# Shaping a nanobody against Autophagy-related 8a

An arginine on a strand of Autophagy-related 8a, isoform A, sets a positive charge beside a largely hydrophobic surface. This is where our nanobody sits, leading with its CDR3 loop.

Target: MKFQYKEEHAFEKRRAEGDKIRRKYPDRVPVIVEKAPKARIGDLDKKKYLVPSDLTVGQFYFLIRKRIHLRPEDALFFFVNNVIPPTSATMGSLYQEHHEEDYFLYIAYSDENVYGMAKIN

Starting nanobody: EVQLVESGGGLVQPGGSLRLSCTTSTSISDLYYIGWYRQAPGKQRELVASIIWGRPPKYADSMKGRFTISRDNARNTVFLEMNNLTTEDTAVYYCNAEPLLASWDNVDYWGQGTQVTVSS

A model of the two together, with the target as the first chain:
Amino acid sequence: MKFQYKEEHAFEKRRAEGDKIRRKYPDRVPVIVEKAPKARIGDLDKKKYLVPSDLTVGQFYFLIRKRIHLRPEDALFFFVNNVIPPTSATMGSLYQEHHEEDYFLYIAYSDENVYGMAKIN
Amino acid sequence: EVQLVESGGGLVQPGGSLRLSCTTSTSISDLYYIGWYRQAPGKQRELVASIIWGRPPKYADSMKGRFTISRDNARNTVFLEMNNLTTEDTAVYYCNAEPLLASWDNVDYWGQGTQVTVSS
Repeated sequence: MKFQYKEEHAFEKRRAEGDKIRRKYPDRVPVIVEKAPKARIGDLDKKKYLVPSDLTVGQFYFLIRKRIHLRPEDALFFFVNNVIPPTSATMGSLYQEHHEEDYFLYIAYSDENVYGMAKIN
Repeated sequence: EVQLVESGGGLVQPGGSLRLSCTTSTSISDLYYIGWYRQAPGKQRELVASIIWGRPPKYADSMKGRFTISRDNARNTVFLEMNNLTTEDTAVYYCNAEPLLASWDNVDYWGQGTQVTVSS
């Protein structure tokens, strides 16, 4: 999956930031959250977030819905390494399994259930 | 962004009681951390009491059962009940909060503080 944050920031700078934030907030996980390509959904105002390790993916889903002002009928899907994570997983377990070498977890979001798919009217 | 407004400070006699309020601009259920701190003149700011999401309240050892932190989710308000006050409790009291979904450039927020003065 392609993230603008990685294109805009050198690996060693990202790793230094991730290492520092993990030490400062050991019971939180650092995540990069970006809109998937061709997604027709609202934007987040920021890319870099901290969330509690005990937060479930389902709870994270509702927090993101509120942040981008989605209506109840609007679709939202998350992708981690091209896979939709289960809602019962914790952000901590997702981070442990999928964090990158820069100590970030990378999450894409879309209105479609296939990464990079455009909505067809 | 979270805005915090403290109230309920004032002048109280030794042995008295006071209840401070911290009203938040967001739902308390969306907060990871909310806490009360105080700073007396010439001293460092110190933790008084806090609530971490999913955890019971915590208190500084020096408070020893005199202070109680509580919340009213319907009013987006967190309270600090202070009992058996002494002149050593004179300080500006601050509310501090961290959201569940925090951005890196603004992890926590502070109120402007409310003055508590314990004097005969």

All structures and binding outcomes here are computed, not measured. Numbering is sequential along each chain, with no antibody scheme. Each step mutates the nanobody and compares it with the incumbent, the best design so far.

## The rim and the CDR3 core

Step 1 is D30→N/V107→R. In CDR1, D30 forms a salt bridge with target K66; in CDR3, V107 rests against target Y25 and L50. Would this count as affinity maturation?

Result: No, predicted affinity stays about flat. N30 gives up the bridge, while R107 hydrogen-bonds to target Y25 but nears the like-charged R28. Gains and losses may cancel.

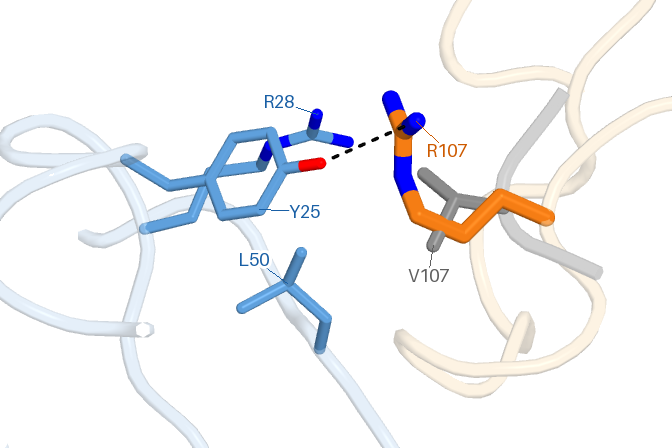
V107→R beside target Y25, R28 and L50, with the old side chain gray, the new one orange and the target blue. In every panel, a dashed line is a polar contact in that particular model; only those that persist from model to model count as bonds in the text.

Step 2 is L100→F/A102→T/V107→L, all in CDR3. L100 touches target P52 and L63, A102 makes a backbone hydrogen bond with target L50, and V107 meets target Y25 and L50. How does binding shift, if at all?

Result: Predicted binding shifts sharply downward. T102 keeps the backbone bond and F100 reaches target L55, but the nanobody's W53 loses target D54 and L55, and its L101 loses I64. Added bulk may displace these neighbors, though no single mutation can be blamed.

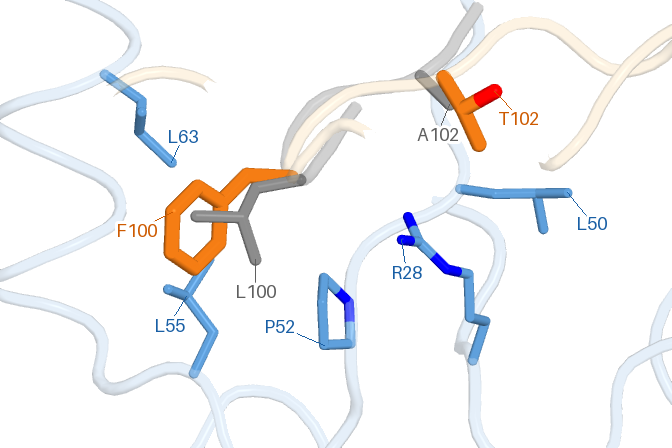
L100→F/A102→T with target R28, L50, P52, L55 and L63.

Step 3 is L101→W. This CDR3 leucine nestles among target Y49, F60, L63, I64 and R67. Does tryptophan raise binding?

Result: It doesn't; predicted binding falls steeply, and the nanobody cannot be placed reliably. The pocket probably lacks room for the indole ring.

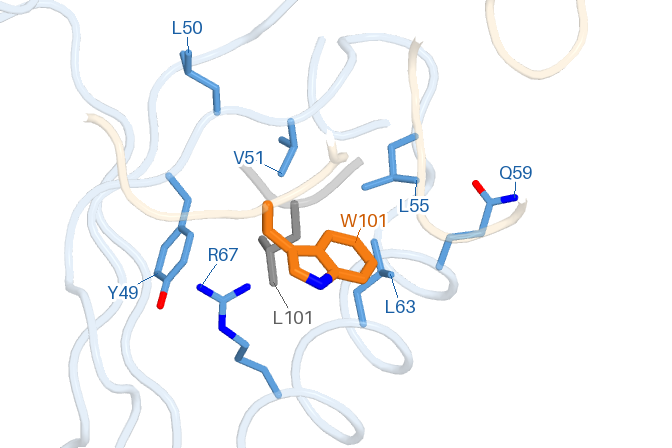
L101→W laid onto the earlier design's pose, near target Y49, L50, L63 and R67.

Step 4 is A102→Y, at the residue whose backbone pairs with target L50. Does it improve or worsen binding?

Result: It greatly worsens predicted binding, leaving the pose uncertain. A large ring may keep the two backbones from approaching.

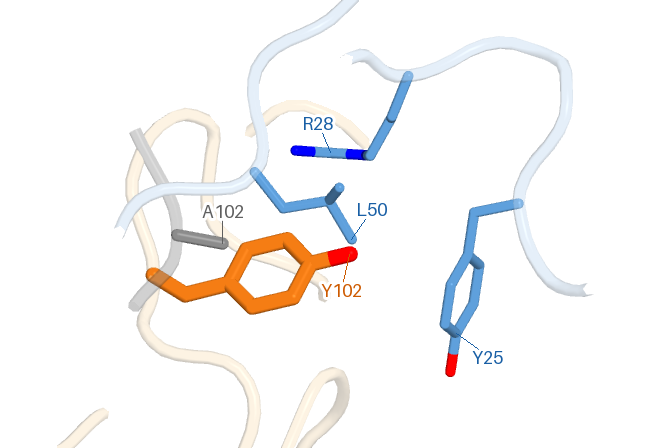
A102→Y with target Y25, R28 and L50.

Step 5 is V107→A, trimming the side chain that meets target Y25 and L50. In which direction does it push binding?

Result: Nowhere much, in the prediction. Alanine makes no lasting contact, which suggests that valine contributes little here.

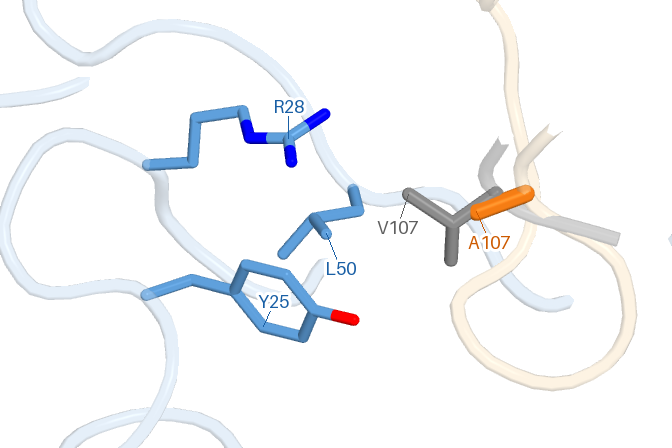
V107→A beside target Y25, R28 and L50.

Step 6 is L101→W/W104→Y. L101 fills the pocket by target L63. W104, also in CDR3, occupies another lined by target E17, I21, P30, K48, L50 and F104, and bonds to the backbone of K48. Does this pair mature affinity?

Result: No, it badly erodes predicted affinity, and no dependable pose emerges. L101→W does that alone, so we learn little about Y104.

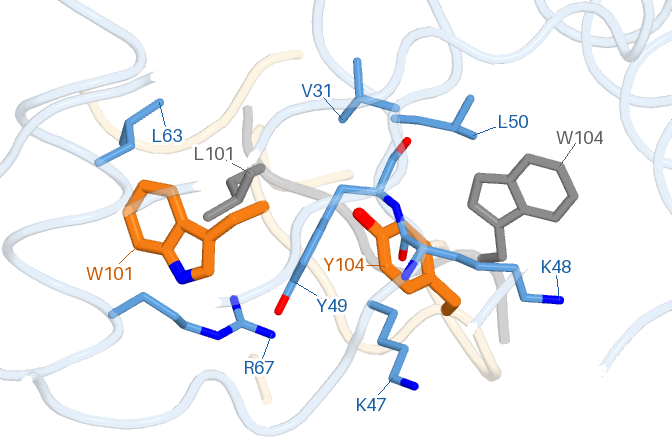
L101→W/W104→Y laid onto the earlier design's pose, near target K48, Y49, L50 and L63.

Step 7 is L100→Y/L101→P, replacing the leucines that cover target P52, L63 and the adjoining pocket. How does binding move?

Result: Far downward in the prediction, with the placement again uncertain. Proline could underfill the pocket and constrain the loop, but tyrosine may share the blame.

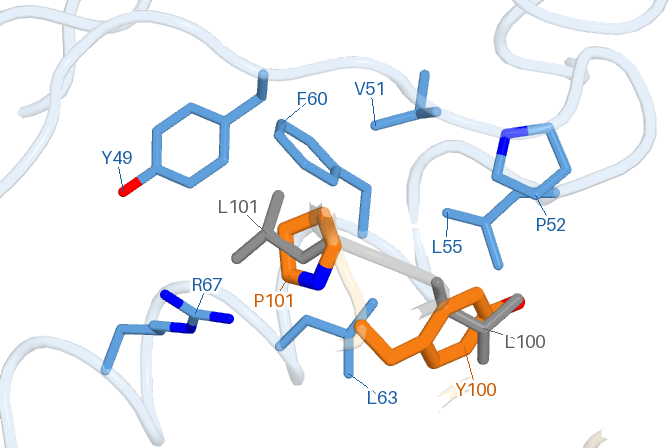
L100→Y/L101→P with target Y49, P52, F60 and L63.

## The target's arginine and the hydrophobic pockets

Step 8 is E98→Q. This CDR3 glutamate only grazes target R28. Does removing its charge raise binding?

Result: It does, in the prediction, and the variant becomes the incumbent. Q98 hydrogen-bonds to target R28, while the nanobody's Y32 and D108 gain contacts with target D27 and Y25, respectively. A well-placed neutral amide seems more useful than an opposite charge that hardly engages.

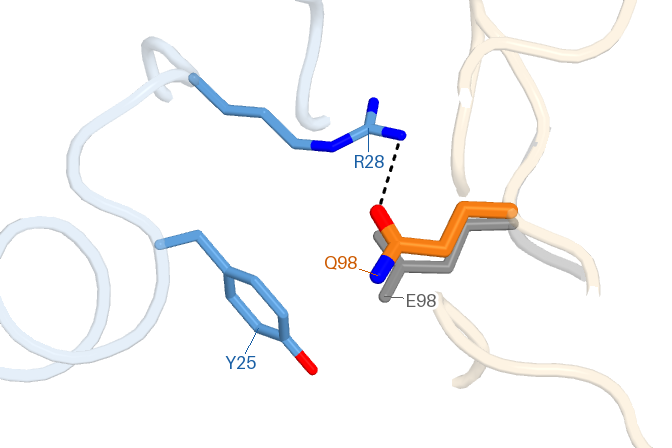
E98→Q with target Y25 and R28.

Step 9 is D30→L/W104→I. D30 bridges to target K66, and W104 fills the pocket by target I21 and L50. Is binding improved or worsened?

Result: Predicted binding improves, and both mutations carry forward. L30 lies against target K66. I104 keeps the backbone bond and most pocket contacts, exchanging target E17 for Y49, and the nanobody's D105 switches its salt bridge from target K46 to K48. A compact hydrophobe may seat better, but the credit belongs to the pair.

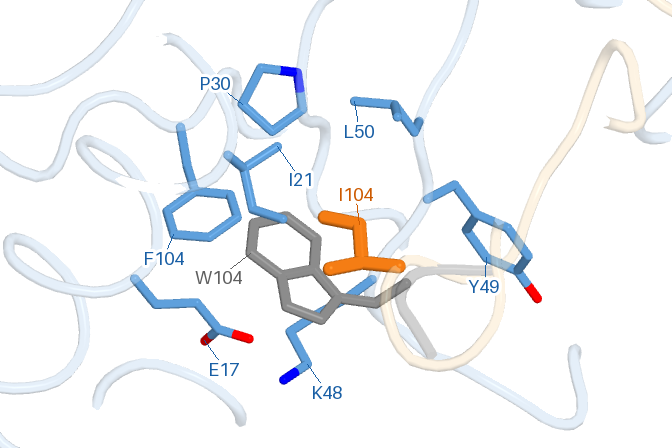
W104→I among target E17, I21, P30, K48, Y49, L50 and F104.

Step 10 is Y32→L. This CDR1 tyrosine hydrogen-bonds to target D27 and lies against D27, R28 and P52. Which way does leucine push binding?

Result: Downward, by prediction. L32 retains only target R28, and the backbone bonds from the nanobody's P99 and L100 to that arginine disappear. A flat ring probably supports this patch better.

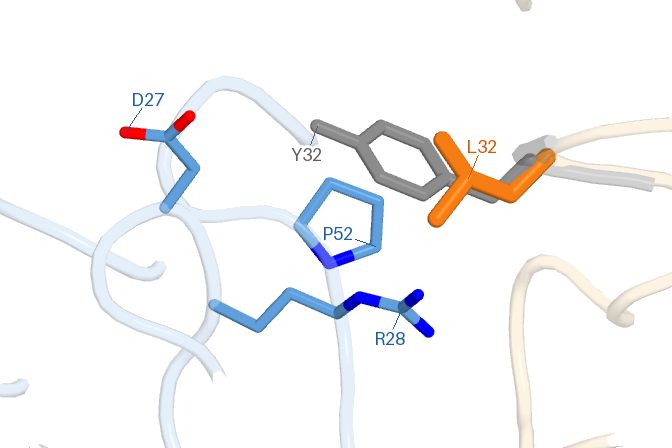
Y32→L with target D27, R28 and P52.

Step 11 is L101→K, where leucine contacts target Y49, L63, I64 and R67. Would this be an affinity-maturing change?

Result: No, predicted affinity erodes severely. Lysine still reaches target Y49 and I64 but loses L63. Its charge likely suffers in a greasy pocket next to the positive R67.

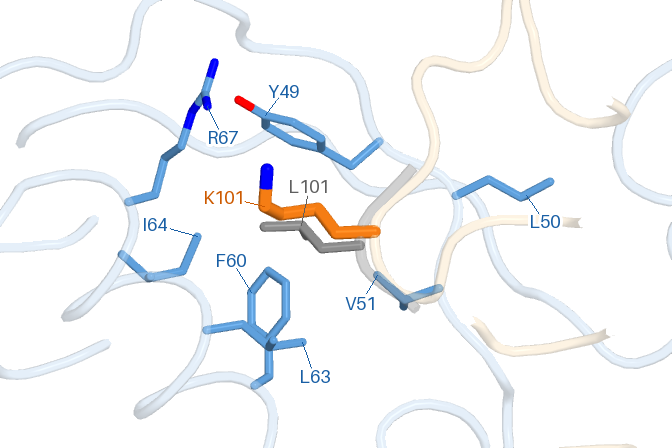
L101→K among target Y49, F60, L63, I64 and R67.

## Along the target's lysine-rich edge

Step 12 is Y32→F/S103→P. Y32 covers target D27, R28 and P52, bonding to D27, while S103 in CDR3 merely brushes target K46, K48 and Y49. Does binding shift?

Result: Predicted binding hardly shifts, so the incumbent stays. F32 keeps the ring contacts without the hydrogen bond, hinting that the hydroxyl is dispensable. P103 meets target K46, Y49 and R67, but neighboring I104 loses target P30 and L50, perhaps offsetting that gain.

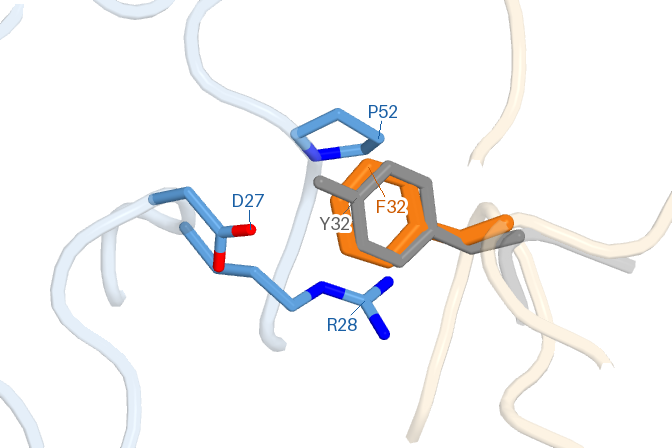
Y32→F with target D27, R28 and P52.

Step 13 is K58→Q/S103→V. K58 in CDR2 has no stable contact with the target, and S103 skims target K46, K48 and Y49. Does the pair raise binding?

Result: It doesn't; predicted binding is about flat, and neither is kept. V103 settles against target K46 and Y49, Q58 stays clear, and the nanobody's R55 loses a salt bridge with target D54. These effects may balance.

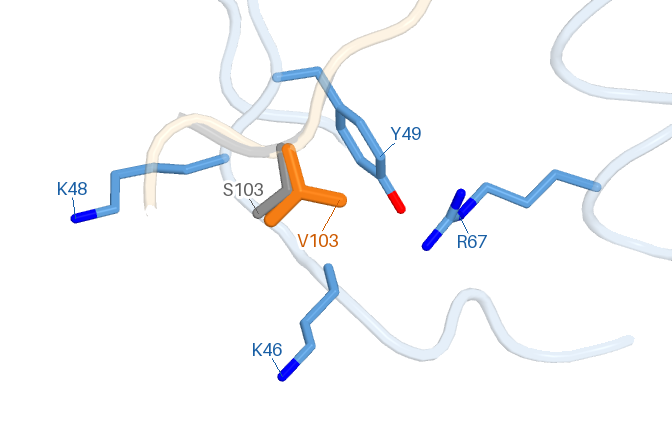
S103→V with target K46, K48, Y49 and R67.

Step 14 is Y33→F/S103→V/V107→I. Y33 in CDR1 makes no lasting target contact, S103 skims the same edge, and V107 touches target Y25 and L50. Is binding better or worse?

Result: Predicted binding is better, and all three enter the incumbent. V103 again meets target K46 and Y49, I107 touches only Y25, and F33 stays clear. The backbone bonds to target R28 are lost, so the contacts do not readily explain the gain, and no mutation earns sole credit.

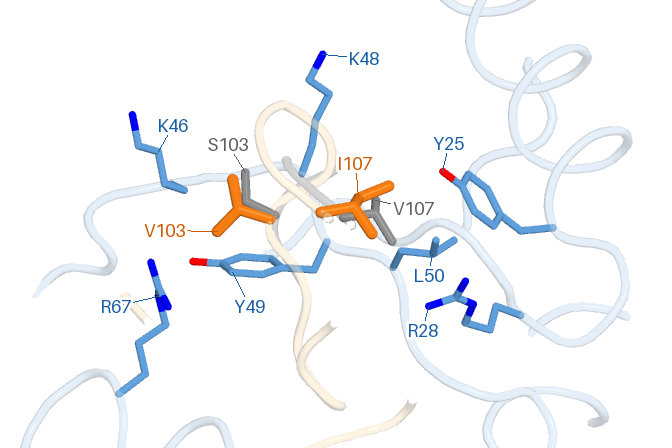
S103→V/V107→I with target Y25, K46, Y49 and L50.

## The pocket by target I21 and the patch by target P52

Step 15 is L30→G/L100→I/I104→P. L30 touches target K66 and L100 touches target P52. I104 sits among target I21, P30, K48, Y49 and L50, bonded to the backbone of K48. Where does this push binding?

Result: Steeply downward in the prediction. G30 loses contact, while I100 adds target L55 and L63. P104 keeps only target K48 and L50 and, having no amide hydrogen, forfeits the backbone bond. That is a plausible cause, though not an isolated one.

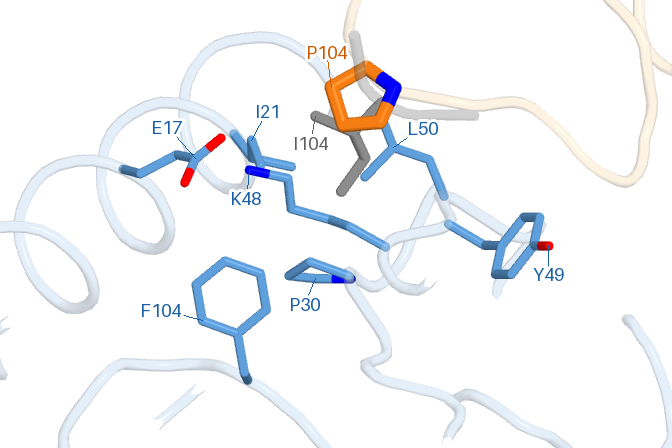
I104→P among target I21, P30, K48, Y49 and L50.

Step 16 is I104→Y alone, in that same pocket. Would restoring an aromatic ring mature affinity?

Result: No, it erodes predicted affinity. Y104 keeps the backbone bond and reaches target E17, but loses P30, Y49 and L50. The nanobody's D105 also loses its bridge to target K48. Since tryptophan is accommodated, tyrosine's shape or hydroxyl is a likelier problem than size.

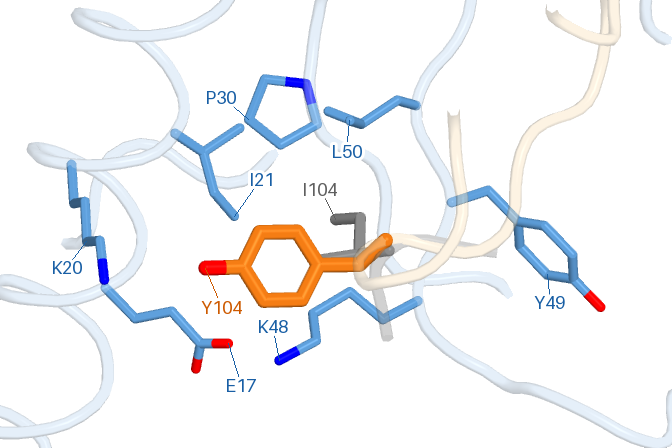
I104→Y with target E17, I21, P30, K48 and L50.

Step 17 is Y32→R/L100→K. Both original residues touch target P52, and Y32 also meets target R28. How does binding respond?

Result: Predicted binding shifts far downward. R32 gains a salt bridge with target D54 and K100 touches target L63, but the nanobody's W53 in CDR2 loses target P52, D54 and L55. The new charges probably disrupt a hydrophobic cluster worth more than the bridge.

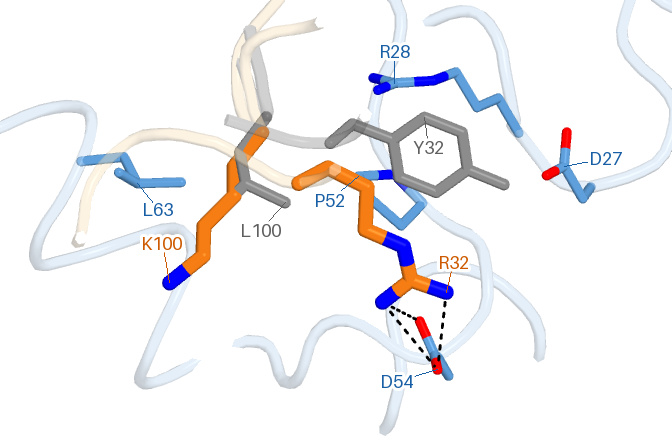
Y32→R/L100→K with target R28, P52, D54 and L63.

Step 18 is I104→N, putting a polar side chain of similar size into the pocket by target I21 and L50. Does it raise binding?

Result: It doesn't; it lowers predicted binding drastically. N104 only grazes target L50, and the backbone bond to K48 is gone. Burying an amide among nonpolar groups is likely too costly.

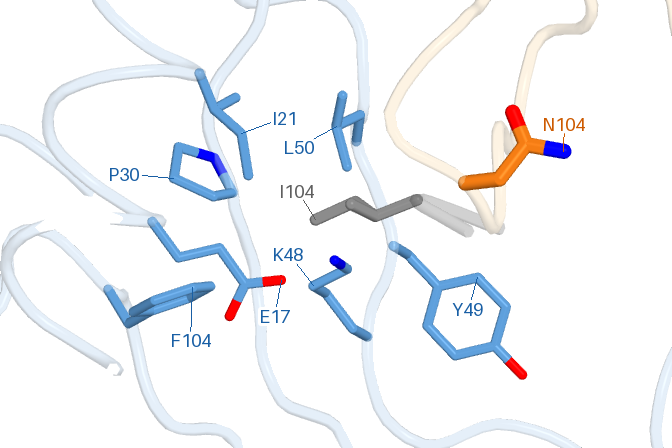
I104→N with target I21, P30, K48, L50 and F104.

## What this target wants

The best design comes from step 14 and carries D30→L/Y33→F/E98→Q/S103→V/W104→I/V107→I. It is predicted to bind far better than the start, with a confidently modelled interface.

Final nanobody: EVQLVESGGGLVQPGGSLRLSCTTSTSISLLYFIGWYRQAPGKQRELVASIIWGRPPKYADSMKGRFTISRDNARNTVFLEMNNLTTEDTAVYYCNAQPLLAVIDNIDYWGQGTQVTVSS

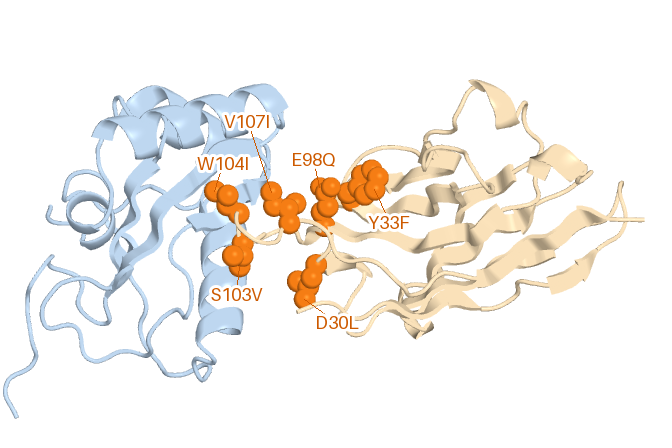
The final complex, with the target pale blue, the nanobody pale orange and side chains that differ from the start as orange spheres.

The predictions favor two aliphatic anchors in CDR3: leucine at 101, in the pocket by target F60 and L63, and isoleucine at 104, by target I21 and L50. They also favor keeping the backbone bonds to target L50 and K48, with a small residue at nanobody position 102.

Around that core, they favor glutamine at 98 facing target R28, an aromatic ring at 32, and retaining L100 and W53 over target P52. Nanobody positions 30, 103 and 107 appear more tolerant, and their hydrophobic replacements help only as parts of combinations.

The predictions disfavor large rings at 101 or 102, lysine at 101, and tyrosine or asparagine at 104. Combinations that put proline at either anchor, or positive charges at 32 and 100, also fare poorly, even when they add contacts elsewhere.